The starting design is an antibody Fv, with a heavy chain (HC) and a light chain (LC), modelled against a ribosome maturation factor RimM PRC barrel domain-containing protein from unclassified Lachnospiraceae.

Target sequence: MIGMHVFTEDGTEFGTLRDVLETGANDVYIIDTTDGKEVLVPAIKQCILNVDIEEQKMTIHLLEGLV

Starting design: VH: EVQLVQSGAEVKKPGSSVKVSCKASGYTGTIMPIHWVRQAPGQSLEWIGYILLGIDIKDYNQKFKNRATLTVDNPTNTAYMELSSLRSEDTAFYYCVNLIKDDDYWGQGTLVTVSS VL: DIQLTQSPSTLSASVGDRVTITCRASESISEENYTFLTWFQQKPGKAPKLLMYAVSNLGSGVPSRFSGSGSGTEFTLTISSLQPDDFATYYCQQERLLKWSFGQGTKVEVK

This is the structural model for those sequences.
């Protein structure tokens, strides 16, 4: 999964999956955004809408208030 | 199994700084969250911040943001917490902590005493 | 960020008592499941130990007399029949994307 291209649900390229982090809560995806920032996204079904292994693509939904 | 080993106790004067180390071993991932928590004698637990071993991503409790600095030395799997401008109320046990679901791993604690 | 307030601050109890500790969050803890409420037990002179995670799940090796429940802003830790080993201080904790807060603690002591 590391290195997958990450898109928002409208099809816009958001970034690349850098790593998956285990925590005391849910797993957290670390994403390097196309504009050079780092964003943490919870690895929950509300946020990770689709993972396409063959295409190496991931589609995400960004929750309100998630910074 | 994860193991966190901290540096030894420190006695410091007000206005100085302290740097506590936390060496991690026994984990299987490439990135490991290290949290720093302190507890003054007889007082509540207080979160200072976190840093990720393996990658230099960190954040702080707002209370400590201007005085605490978290760093890592990835070749040695060691995290550091530095607290500057020490005051007597900074006297506490300082812990590094990793928490993964049903398991917690605590360093042995480092007593920092700030006295004139 | 999220402030956690525990009640009571101190609780006197006898072996065999049912003990209930409450943790109140300053904001609703999200139903999107990216914020965890956790409980720790701490005995004097020792580091805290994980007791419950994700509200209601027992930590490793924790006896079944401990249980947790709650949602929104109100969470409880219950000890169904207090044992001598359970006299300790209990802390609630939340984690949201690696940021933590702790409650102020509840000391359970011998009546």
């Amino acid at each position: 999964m590391i290195g997958m291209h990450v898109f928002t649900e409208d099809g816009t390229e958001f970034g690349t999956l850098r790593d998956v982090l285990e925590t005391g809560a849910n797993d957290v995806y670390i994403i390097d955004t196309t504009d050079g920032k780092e964003v943490l996204v919870p690895a929950i079904k509300q946020c990770i809408l689709n993972v396409d292994i063959e295409e190496q693509k991931m589609t995400i939904h960004l929750l309100e208030g998630l910074v | 199994e994860v193991q966190l080993v901290q540096s030894g106790a420190e006695v410091k004067k007000p206005g100085s700084s302290v740097k506590v180390s936390c060496k991690a071993s026994g984990y299987t991932g490439t990135i490991m969250p290290i949290h720093w928590v302190r507890q003054a004698p007889g007082q509540s637990l207080e979160w200072i911040g976190y840093i990720l071993l393996g990658i230099d991503i960190k954040d702080y409790n707002q209370k400590f943001k201007n005085r605490a600095t978290l760093t890592v030395d990835n070749p040695t799997n060691t995290a550091y917490m530095e607290l500057s401008s020490l005051r007597s109320e900074d006297t506490a046990f300082y812990y590094c902590v990793n928490l993964i679901k049903d398991d917690d791993y605590w360093g042995q604690g480092t007593l920092v005493t700030v006295s004139s | 960020d999220i402030q956690l307030t525990q009640s009571p601050s101190t609780l006197s109890a006898s072996v065999g008592d049912r003990v209930t500790i409450t943790c109140r969050a300053s904001e609703s803890i999200s139903e999107e499941n990216y914020t965890f409420l956790t409980w720790f037990q701490q005995k004097p002179g020792k580091a805290p130990k994980l007791l419950m995670y994700a509200v209601s799940n027992l930590g490793s090796g924790v006896p079944s007399r401990f249980s947790g429940s709650g949602s929104g802003t109100e969470f409880t830790l219950t000890i169904s029949s207090l044992q001598p080993d359970d006299f300790a201080t209990y802390y609630c904790q939340q984690e949201r994307l690696l940021k933590w807060s702790f409650g102020q603690g509840t000391k359970v002591e011998v009546k």

All structures and binding changes here are computed predictions, not laboratory measurements. Numbering is sequential along each chain, and residues without an HC or LC label belong to the target.

The Fv sits over a target strand and the loop that follows it. HC Ile31, HC Pro33 and HC Leu52 gather around Leu21 on the strand, while HC Leu99, HC Lys101 and LC Glu95 hydrogen-bond to the loop backbone at Thr23 and Gly24. LC Leu97 covers a hydrophobic patch around Val28 and Pro42.

## Variant 1: HC I100Y

HC Ile100, in CDR-H3, rests against Glu22. With tyrosine there, predicted affinity is about the same, and the starting design remains the running best. The ring lies against Thr23 instead. HC Thr30 and HC Leu99 lose their hydrogen bonds and HC Leu52 leaves Leu21, at no evident net cost.

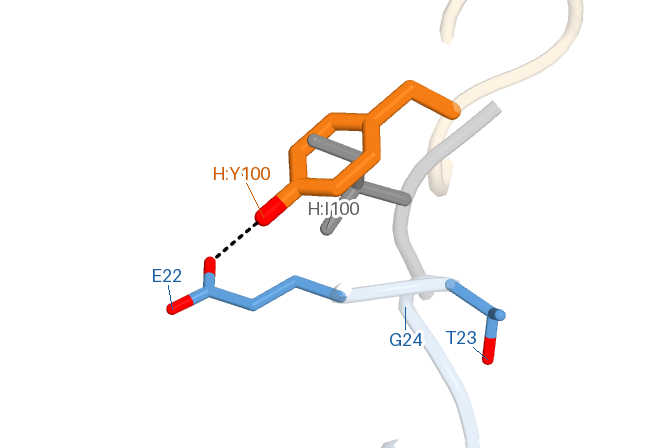
HC I100Y beside Glu22, Thr23 and Gly24, with the old side chain gray, the new one orange and target residues blue. These views use one predicted model apiece and draw its polar contacts as dashes; the discussion ignores those that don't recur across predictions.

## Variant 2: LC L97I/L98S

In CDR-L3, LC Leu97 covers Val28, Leu40, Pro42 and Leu66, while LC Leu98 meets Leu21 and Thr23. The variant is predicted to bind far more weakly and is dropped. No reliable pose emerges. Serine may remove needed hydrophobic surface, though the changes are not separated here.

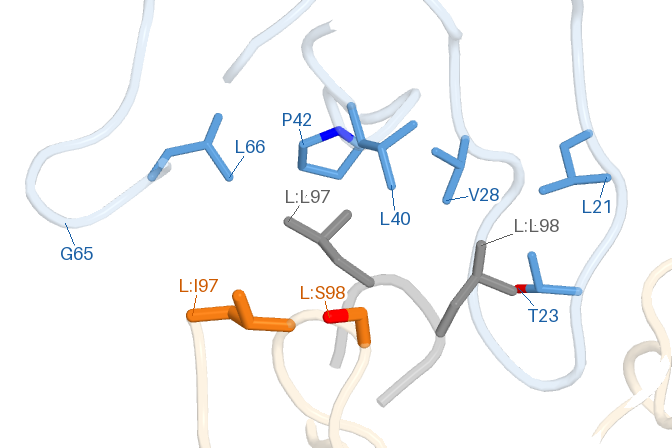
LC L97I/L98S laid onto the earlier pose, near Leu21, Thr23, Val28 and Pro42.

## Variant 3: HC I31S/L52V

HC Ile31 in CDR-H1 touches Asp19 and Leu21, and HC Leu52 in CDR-H2 also touches Leu21. The modelled interface improves, making this the running best.

HC Ser31 takes over from HC Thr30 in hydrogen-bonding to Asp19, HC Val52 still reaches Leu21, and HC Ile55 shifts from Arg18 to Asp19. A hydroxyl plausibly suits the carboxylate better than a hydrocarbon does, although either change could be responsible.

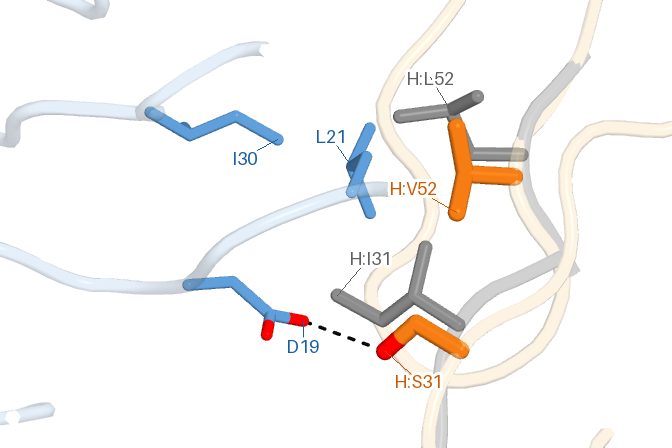
HC I31S/L52V with Asp19, Leu21 and Ile30.

## Variant 4: HC T30N/I57L, LC Y34F/F36L

HC Thr30 now only grazes Asp19, and HC Ile57 lies against Ile30 and Glu38. In CDR-L1, LC Tyr34 meets Pro42 and Leu63, and LC Phe36 covers Gly24 and Ala25. Predicted affinity is far lower, so the running best stands. The model cannot place this variant with confidence, leaving the cause unresolved.

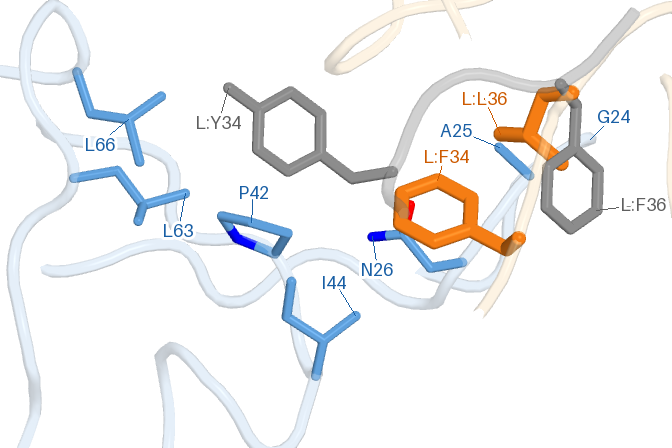
LC Y34F/F36L superimposed on the earlier pose, near Gly24, Ala25, Pro42 and Leu63.

## Variant 5: HC S31T, LC N33K/F36H/L97I

HC Ser31 bonds to Asp19, LC Asn33 brushes Asn26 and Ile44, LC Phe36 covers Gly24 and Ala25, and LC Leu97 meets Val28 and Pro42. The modelled interaction is essentially unchanged, and nothing is kept.

HC Thr31 loses the hydrogen bond and LC Lys33 finds no steady partner, but LC His36 bonds to the Gly24 backbone, so losses and gains may cancel. LC Ile97 holds the hydrophobic patch, suggesting that LC L98S was the main liability in variant 2.

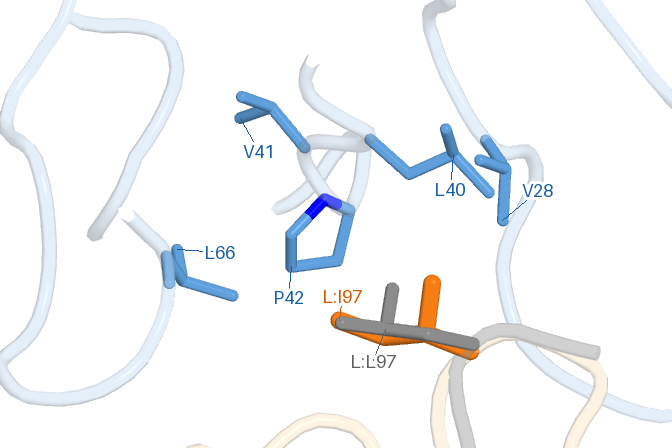
LC L97I with Val28, Leu40 and Pro42.

## Variant 6: LC N33Y

LC Asn33 makes only glancing contact with Asn26 and Ile44. The tyrosine variant is predicted to bind more tightly and becomes the running best. The new ring has no steady target contact, so the contacts do not explain the gain.

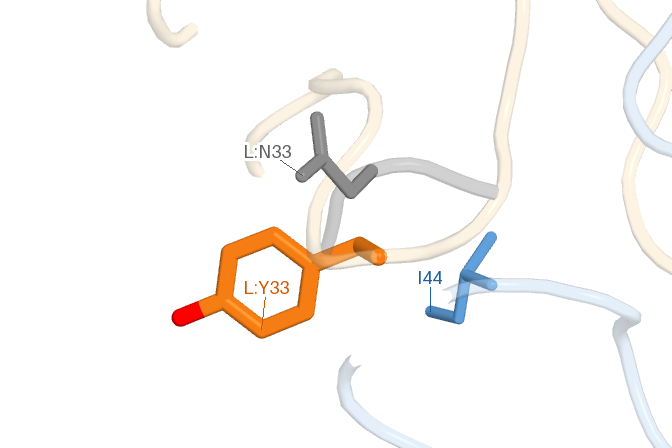
LC N33Y near Ile44.

## Variant 7: HC L99M/I100Y/K101Q, LC Y34F

HC Leu99 and HC Lys101 pair backbones with Gly24 and Thr23, the lysine also forms a salt bridge with Asp27, and HC Ile100 touches Glu22. LC Tyr34 covers Pro42, Leu63 and Leu66. The modelled interface deteriorates sharply, and the set is discarded.

HC Tyr100 bonds to Asp27, but the salt bridge disappears, HC Gln101 pairs with Gly24, and LC Phe34 moves to Ile44. LC Glu95 also loses its bond to Gly24. A disturbed grip on the target loop is a likely cause.

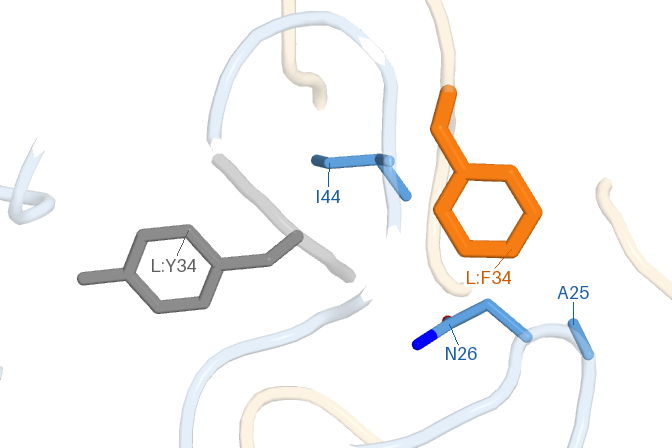
LC Y34F near Ala25, Asn26 and Ile44, with the old binder laid onto the new pose.

## Variant 8: HC I100R, LC Y34W/E95L/L97F

HC Ile100 touches Glu22, LC Tyr34 and LC Leu97 both meet Pro42, and LC Glu95 bonds to the Gly24 backbone. The combination is computed to be unfavorable and is not kept.

HC Arg100 gains a salt bridge with Glu22, and both new aromatic side chains find hydrophobic partners. LC Leu95, however, has no side-chain group for hydrogen bonding, a loss that may outweigh those additions.

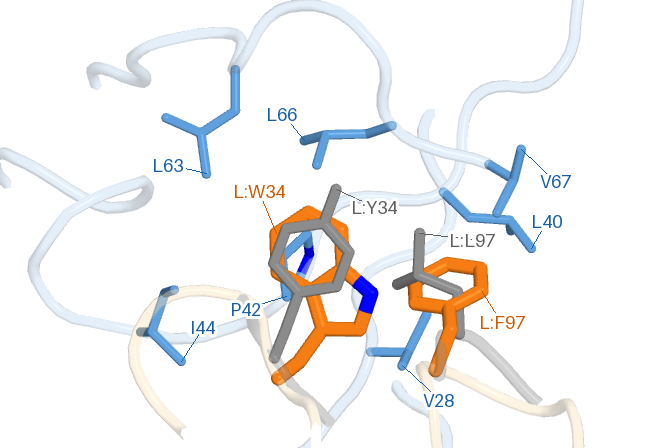
LC Y34W/L97F with Val28, Leu40, Pro42, Ile44 and Leu66.

## Variant 9: HC T30R/D56G/I100V, LC Y34G

HC Thr30 and HC Asp56 have no steady target partners, HC Ile100 touches Glu22, and LC Tyr34 covers Pro42, Leu63 and Leu66. Predicted affinity is higher, and all these changes enter the running best.

HC Val100 keeps the Glu22 contact, HC Arg30 and LC Gly34 only skim the target, and LC Leu97 regains Leu40. Removing the ring may let the light chain settle, and a more positive heavy chain may suit this acidic target, but no change is isolated.

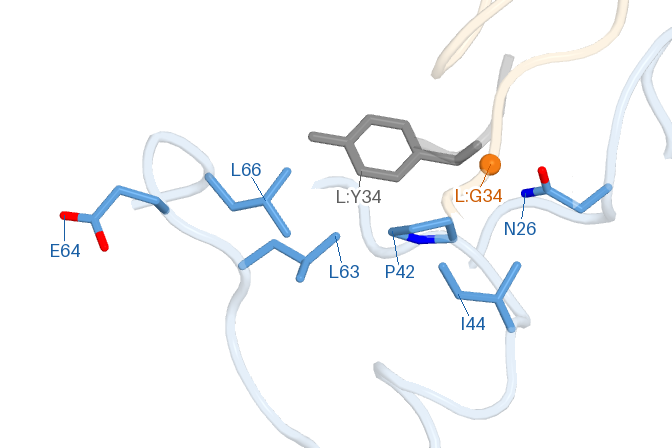
LC Y34G with Asn26, Pro42, Ile44, Leu63 and Leu66.

## Variant 10: HC I55V/I57T/L99P, LC E32D

HC Ile55 touches Asp19, HC Ile57 meets Ile30 and Glu38, and the backbones of HC Leu99 and LC Glu32 bond to Gly24 and Gln46, respectively. The modelled interaction gets weaker, so the running best stays.

HC Thr57 gains hydrogen bonds to Arg18 and Glu38 but leaves Ile30. HC Pro99, which lacks an amide hydrogen and restricts the backbone, makes no bond to Gly24, and LC Glu95 loses its own. Loosening that loop probably contributes.

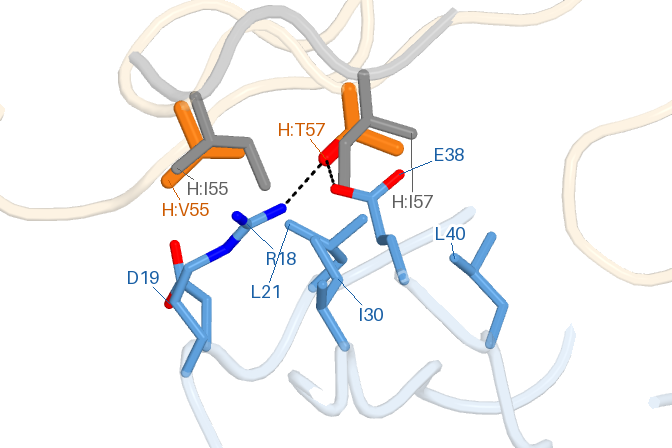
HC I55V/I57T with Arg18, Asp19, Ile30 and Glu38.

## Variant 11: HC V100H

HC Val100 rests against Glu22. With histidine, the design is predicted to bind more weakly, and valine stays. HC His100 adds a hydrogen bond to Glu22, while LC Glu95 packs less closely against Gly24. Since tyrosine was tolerated earlier, size alone is an unlikely explanation; the new bond may not repay the cost of stripping water from both polar groups.

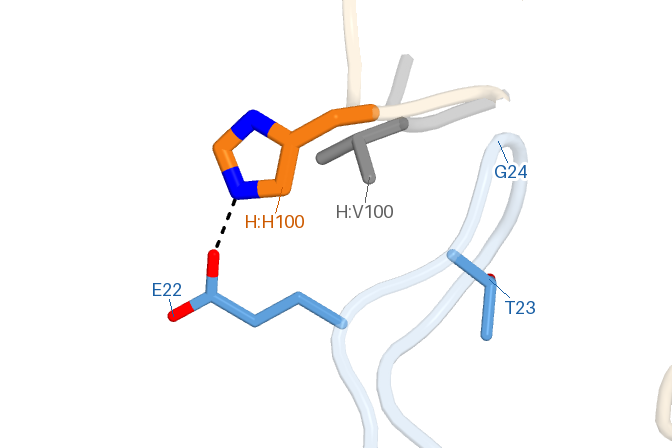
HC V100H with Glu22, Thr23 and Gly24.

## Variant 12: HC S31T/I55T, LC Y33N/G34Y

HC Ser31 and HC Ile55 both engage Asp19, LC Tyr33 now leans on Gln46, and LC Gly34 skims Ala25, Asn26 and Ile44. Predicted affinity is much lower, and the changes are dropped.

LC Tyr34 recovers its former packing, but the Asp19 hydrogen bond goes, as does the packing against Asp19 and Gln46. HC S31T was tolerated in variant 5, so suspicion falls more on HC I55T and the light-chain reversions.

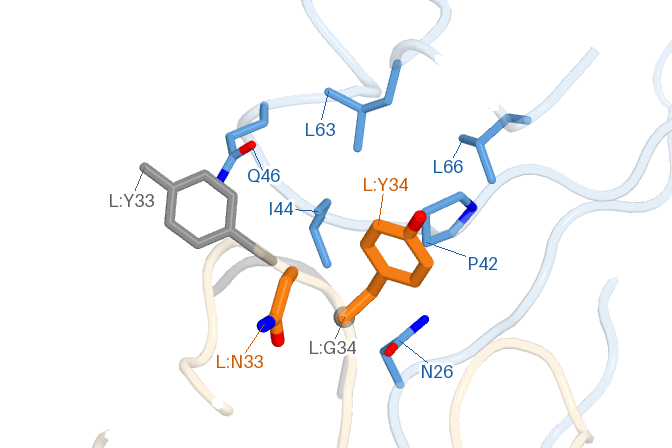
LC Y33N/G34Y with Pro42, Gln46, Leu63 and Leu66.

## Variant 13: HC I57L, LC T35N

HC Ile57 lies against Ile30 and Glu38, and LC Thr35 brushes Asn26. Predicted binding holds level, leaving the running best in place. HC Leu57 keeps Ile30 and trades Glu38 for Leu40, HC Ile55 leaves Asp19, and LC Asn35 stays peripheral. Either aliphatic isomer seems able to cover Ile30.

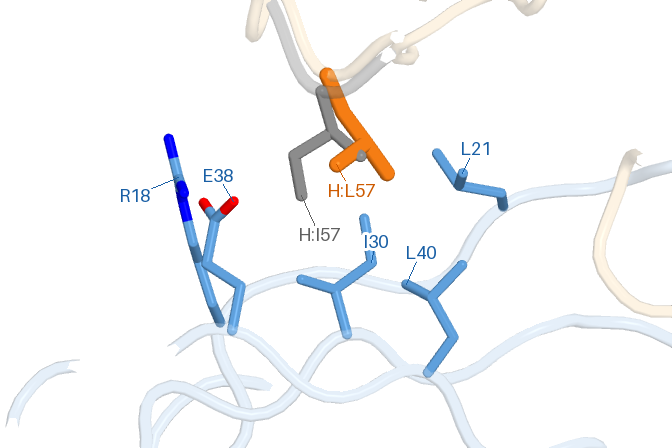
HC I57L with Ile30, Glu38 and Leu40.

## Variant 14: HC R30D/Y50P, LC Y33K/L98K

HC Arg30 grazes Val20 and Glu22, HC Tyr50 grazes Leu40, LC Tyr33 meets Gln46, and LC Leu98 meets Thr23. The set is computed to be strongly unfavorable and is rejected.

Without a dependable pose, explanations are tentative. Proline could distort the strand leading into CDR-H2, aspartate could repel Glu22, and LC Lys98 puts a charge where a hydrophobic side chain sat.

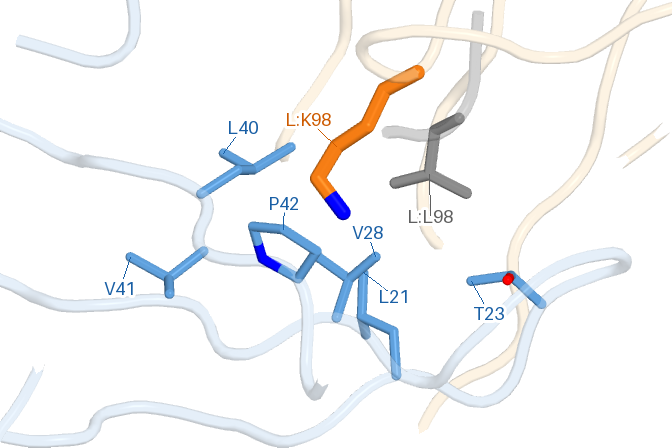
LC L98K placed on the earlier pose, near Leu21, Thr23 and Val28.

## Variant 15: LC E95A

LC Glu95 hydrogen-bonds to the Gly24 backbone and lies against Gly24 and Ala25. With alanine, the modelled interaction gets much weaker, so glutamate stays.

LC Ala95 makes no steady target contact. This single change isolates the side chain's importance, probably as an acceptor for a backbone amide that glycine leaves accessible. It also supports the readings of variants 7, 8 and 10, which lose the same bond.

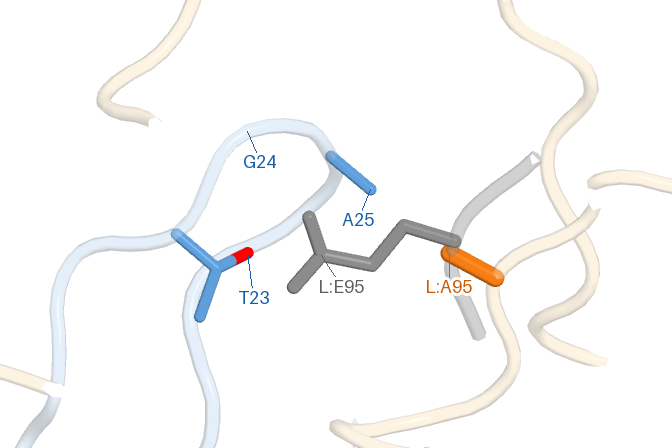
LC E95A with Thr23, Gly24 and Ala25.

## Variant 16: HC R30K/S31L/I55Y, LC L98Y

HC Arg30 skims Val20 and Glu22, HC Ser31 and HC Ile55 engage Asp19, and LC Leu98 touches Thr23. The variant is predicted to bind far more weakly and is set aside. Its placement is uncertain, but leucine cannot replace the serine's hydrogen bond, and the larger side chains may crowd the interface.

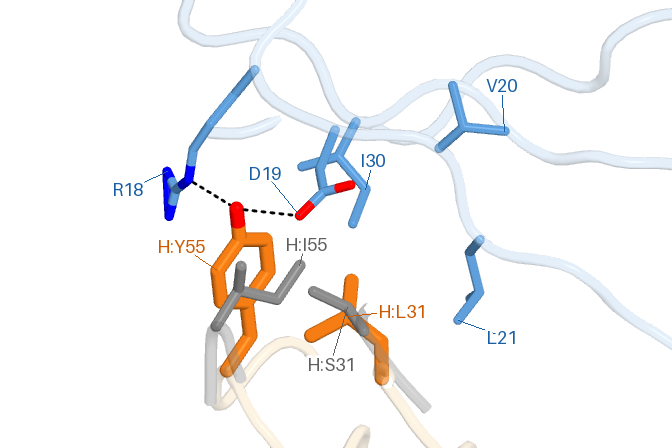
HC S31L/I55Y overlaid on the earlier pose, near Arg18, Asp19 and Leu21.

## Variant 17: HC I55Y/L99T, LC Y33Q/L97G

HC Ile55 touches Asp19, HC Leu99 holds Gly24, LC Tyr33 meets Gln46, and LC Leu97 covers Val28, Leu40 and Pro42. The modelled interface deteriorates greatly, and none of the changes is kept.

HC Tyr55 bonds to Asp19 and reaches Arg18 and Ile30. However, LC Gly97 abandons the hydrophobic patch, LC Gln33 makes only light contact, and neither HC Thr99 nor LC Glu95 bonds to Gly24. The central losses likely outweigh the gains at the edge.

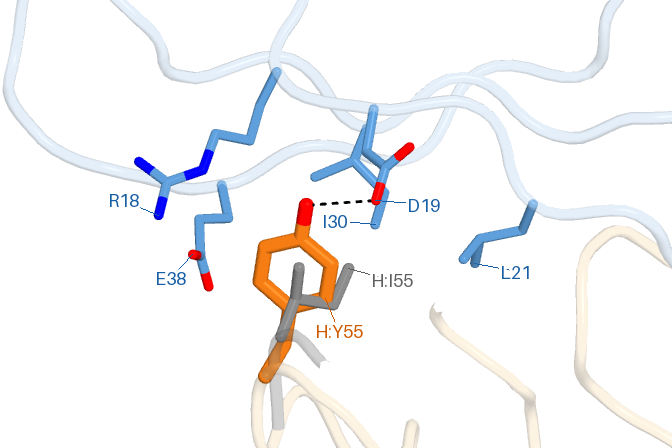
HC I55Y with Arg18, Asp19 and Ile30.

## Variant 18: LC K99L

LC Lys99, in CDR-L3, has no lasting contact with the target. Predicted affinity is about the same with leucine, and the change is not adopted. LC Leu99 finds no partner either, which probably explains the indifference.

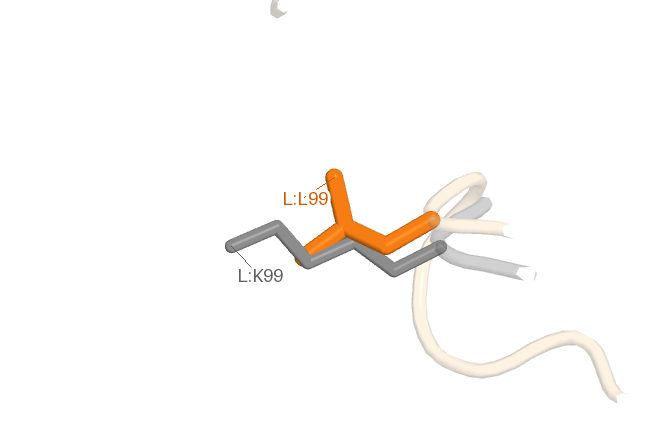
LC K99L, with no target residue close enough to draw.

## What the predictions favor

The overall best is variant 9, carrying HC T30R/I31S/L52V/D56G/I100V and LC N33Y/Y34G. It is predicted to bind far more tightly than the starting design, with moderate confidence in the modelled interface.

Final design: VH: EVQLVQSGAEVKKPGSSVKVSCKASGYTGRSMPIHWVRQAPGQSLEWIGYIVLGIGIKDYNQKFKNRATLTVDNPTNTAYMELSSLRSEDTAFYYCVNLVKDDDYWGQGTLVTVSS VL: DIQLTQSPSTLSASVGDRVTITCRASESISEEYGTFLTWFQQKPGKAPKLLMYAVSNLGSGVPSRFSGSGSGTEFTLTISSLQPDDFATYYCQQERLLKWSFGQGTKVEVK

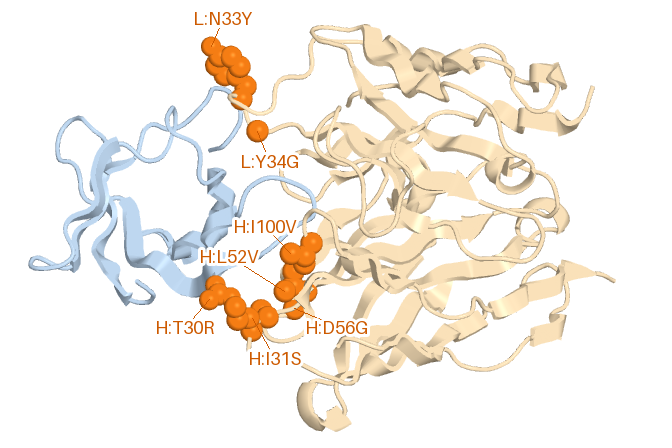
The final complex, with the target pale blue, the binder pale orange and side chains that differ from the start as orange spheres.

The predictions chiefly favor a grip on the target loop from Thr23 to Ala25. The clearest requirement is LC Glu95, whose carboxylate reaches the Gly24 backbone, supported by backbone bonds from HC Leu99 and HC Lys101. Around it, they favor aliphatic side chains: leucine or isoleucine at LC position 97 over Val28, Leu40 and Pro42, either one at HC position 57 over Ile30, and probably leucine at LC position 98.

Along the strand, the favored pairing is a small hydrogen-bond donor, HC Ser31, at Asp19 and a compact HC Val52 at Leu21. In CDR-L1, LC Tyr33 is computed to help by itself, while LC Gly34 is supported only in combination.

The predictions argue against removing the LC Glu95 carboxylate or placing histidine at HC position 100. Less directly, they disfavor replacing HC Leu99 or LC Leu98, or stripping the side chain from LC Leu97. In these models, extra hydrogen bonds and salt bridges elsewhere do not make up for losing the bond between LC Glu95 and Gly24.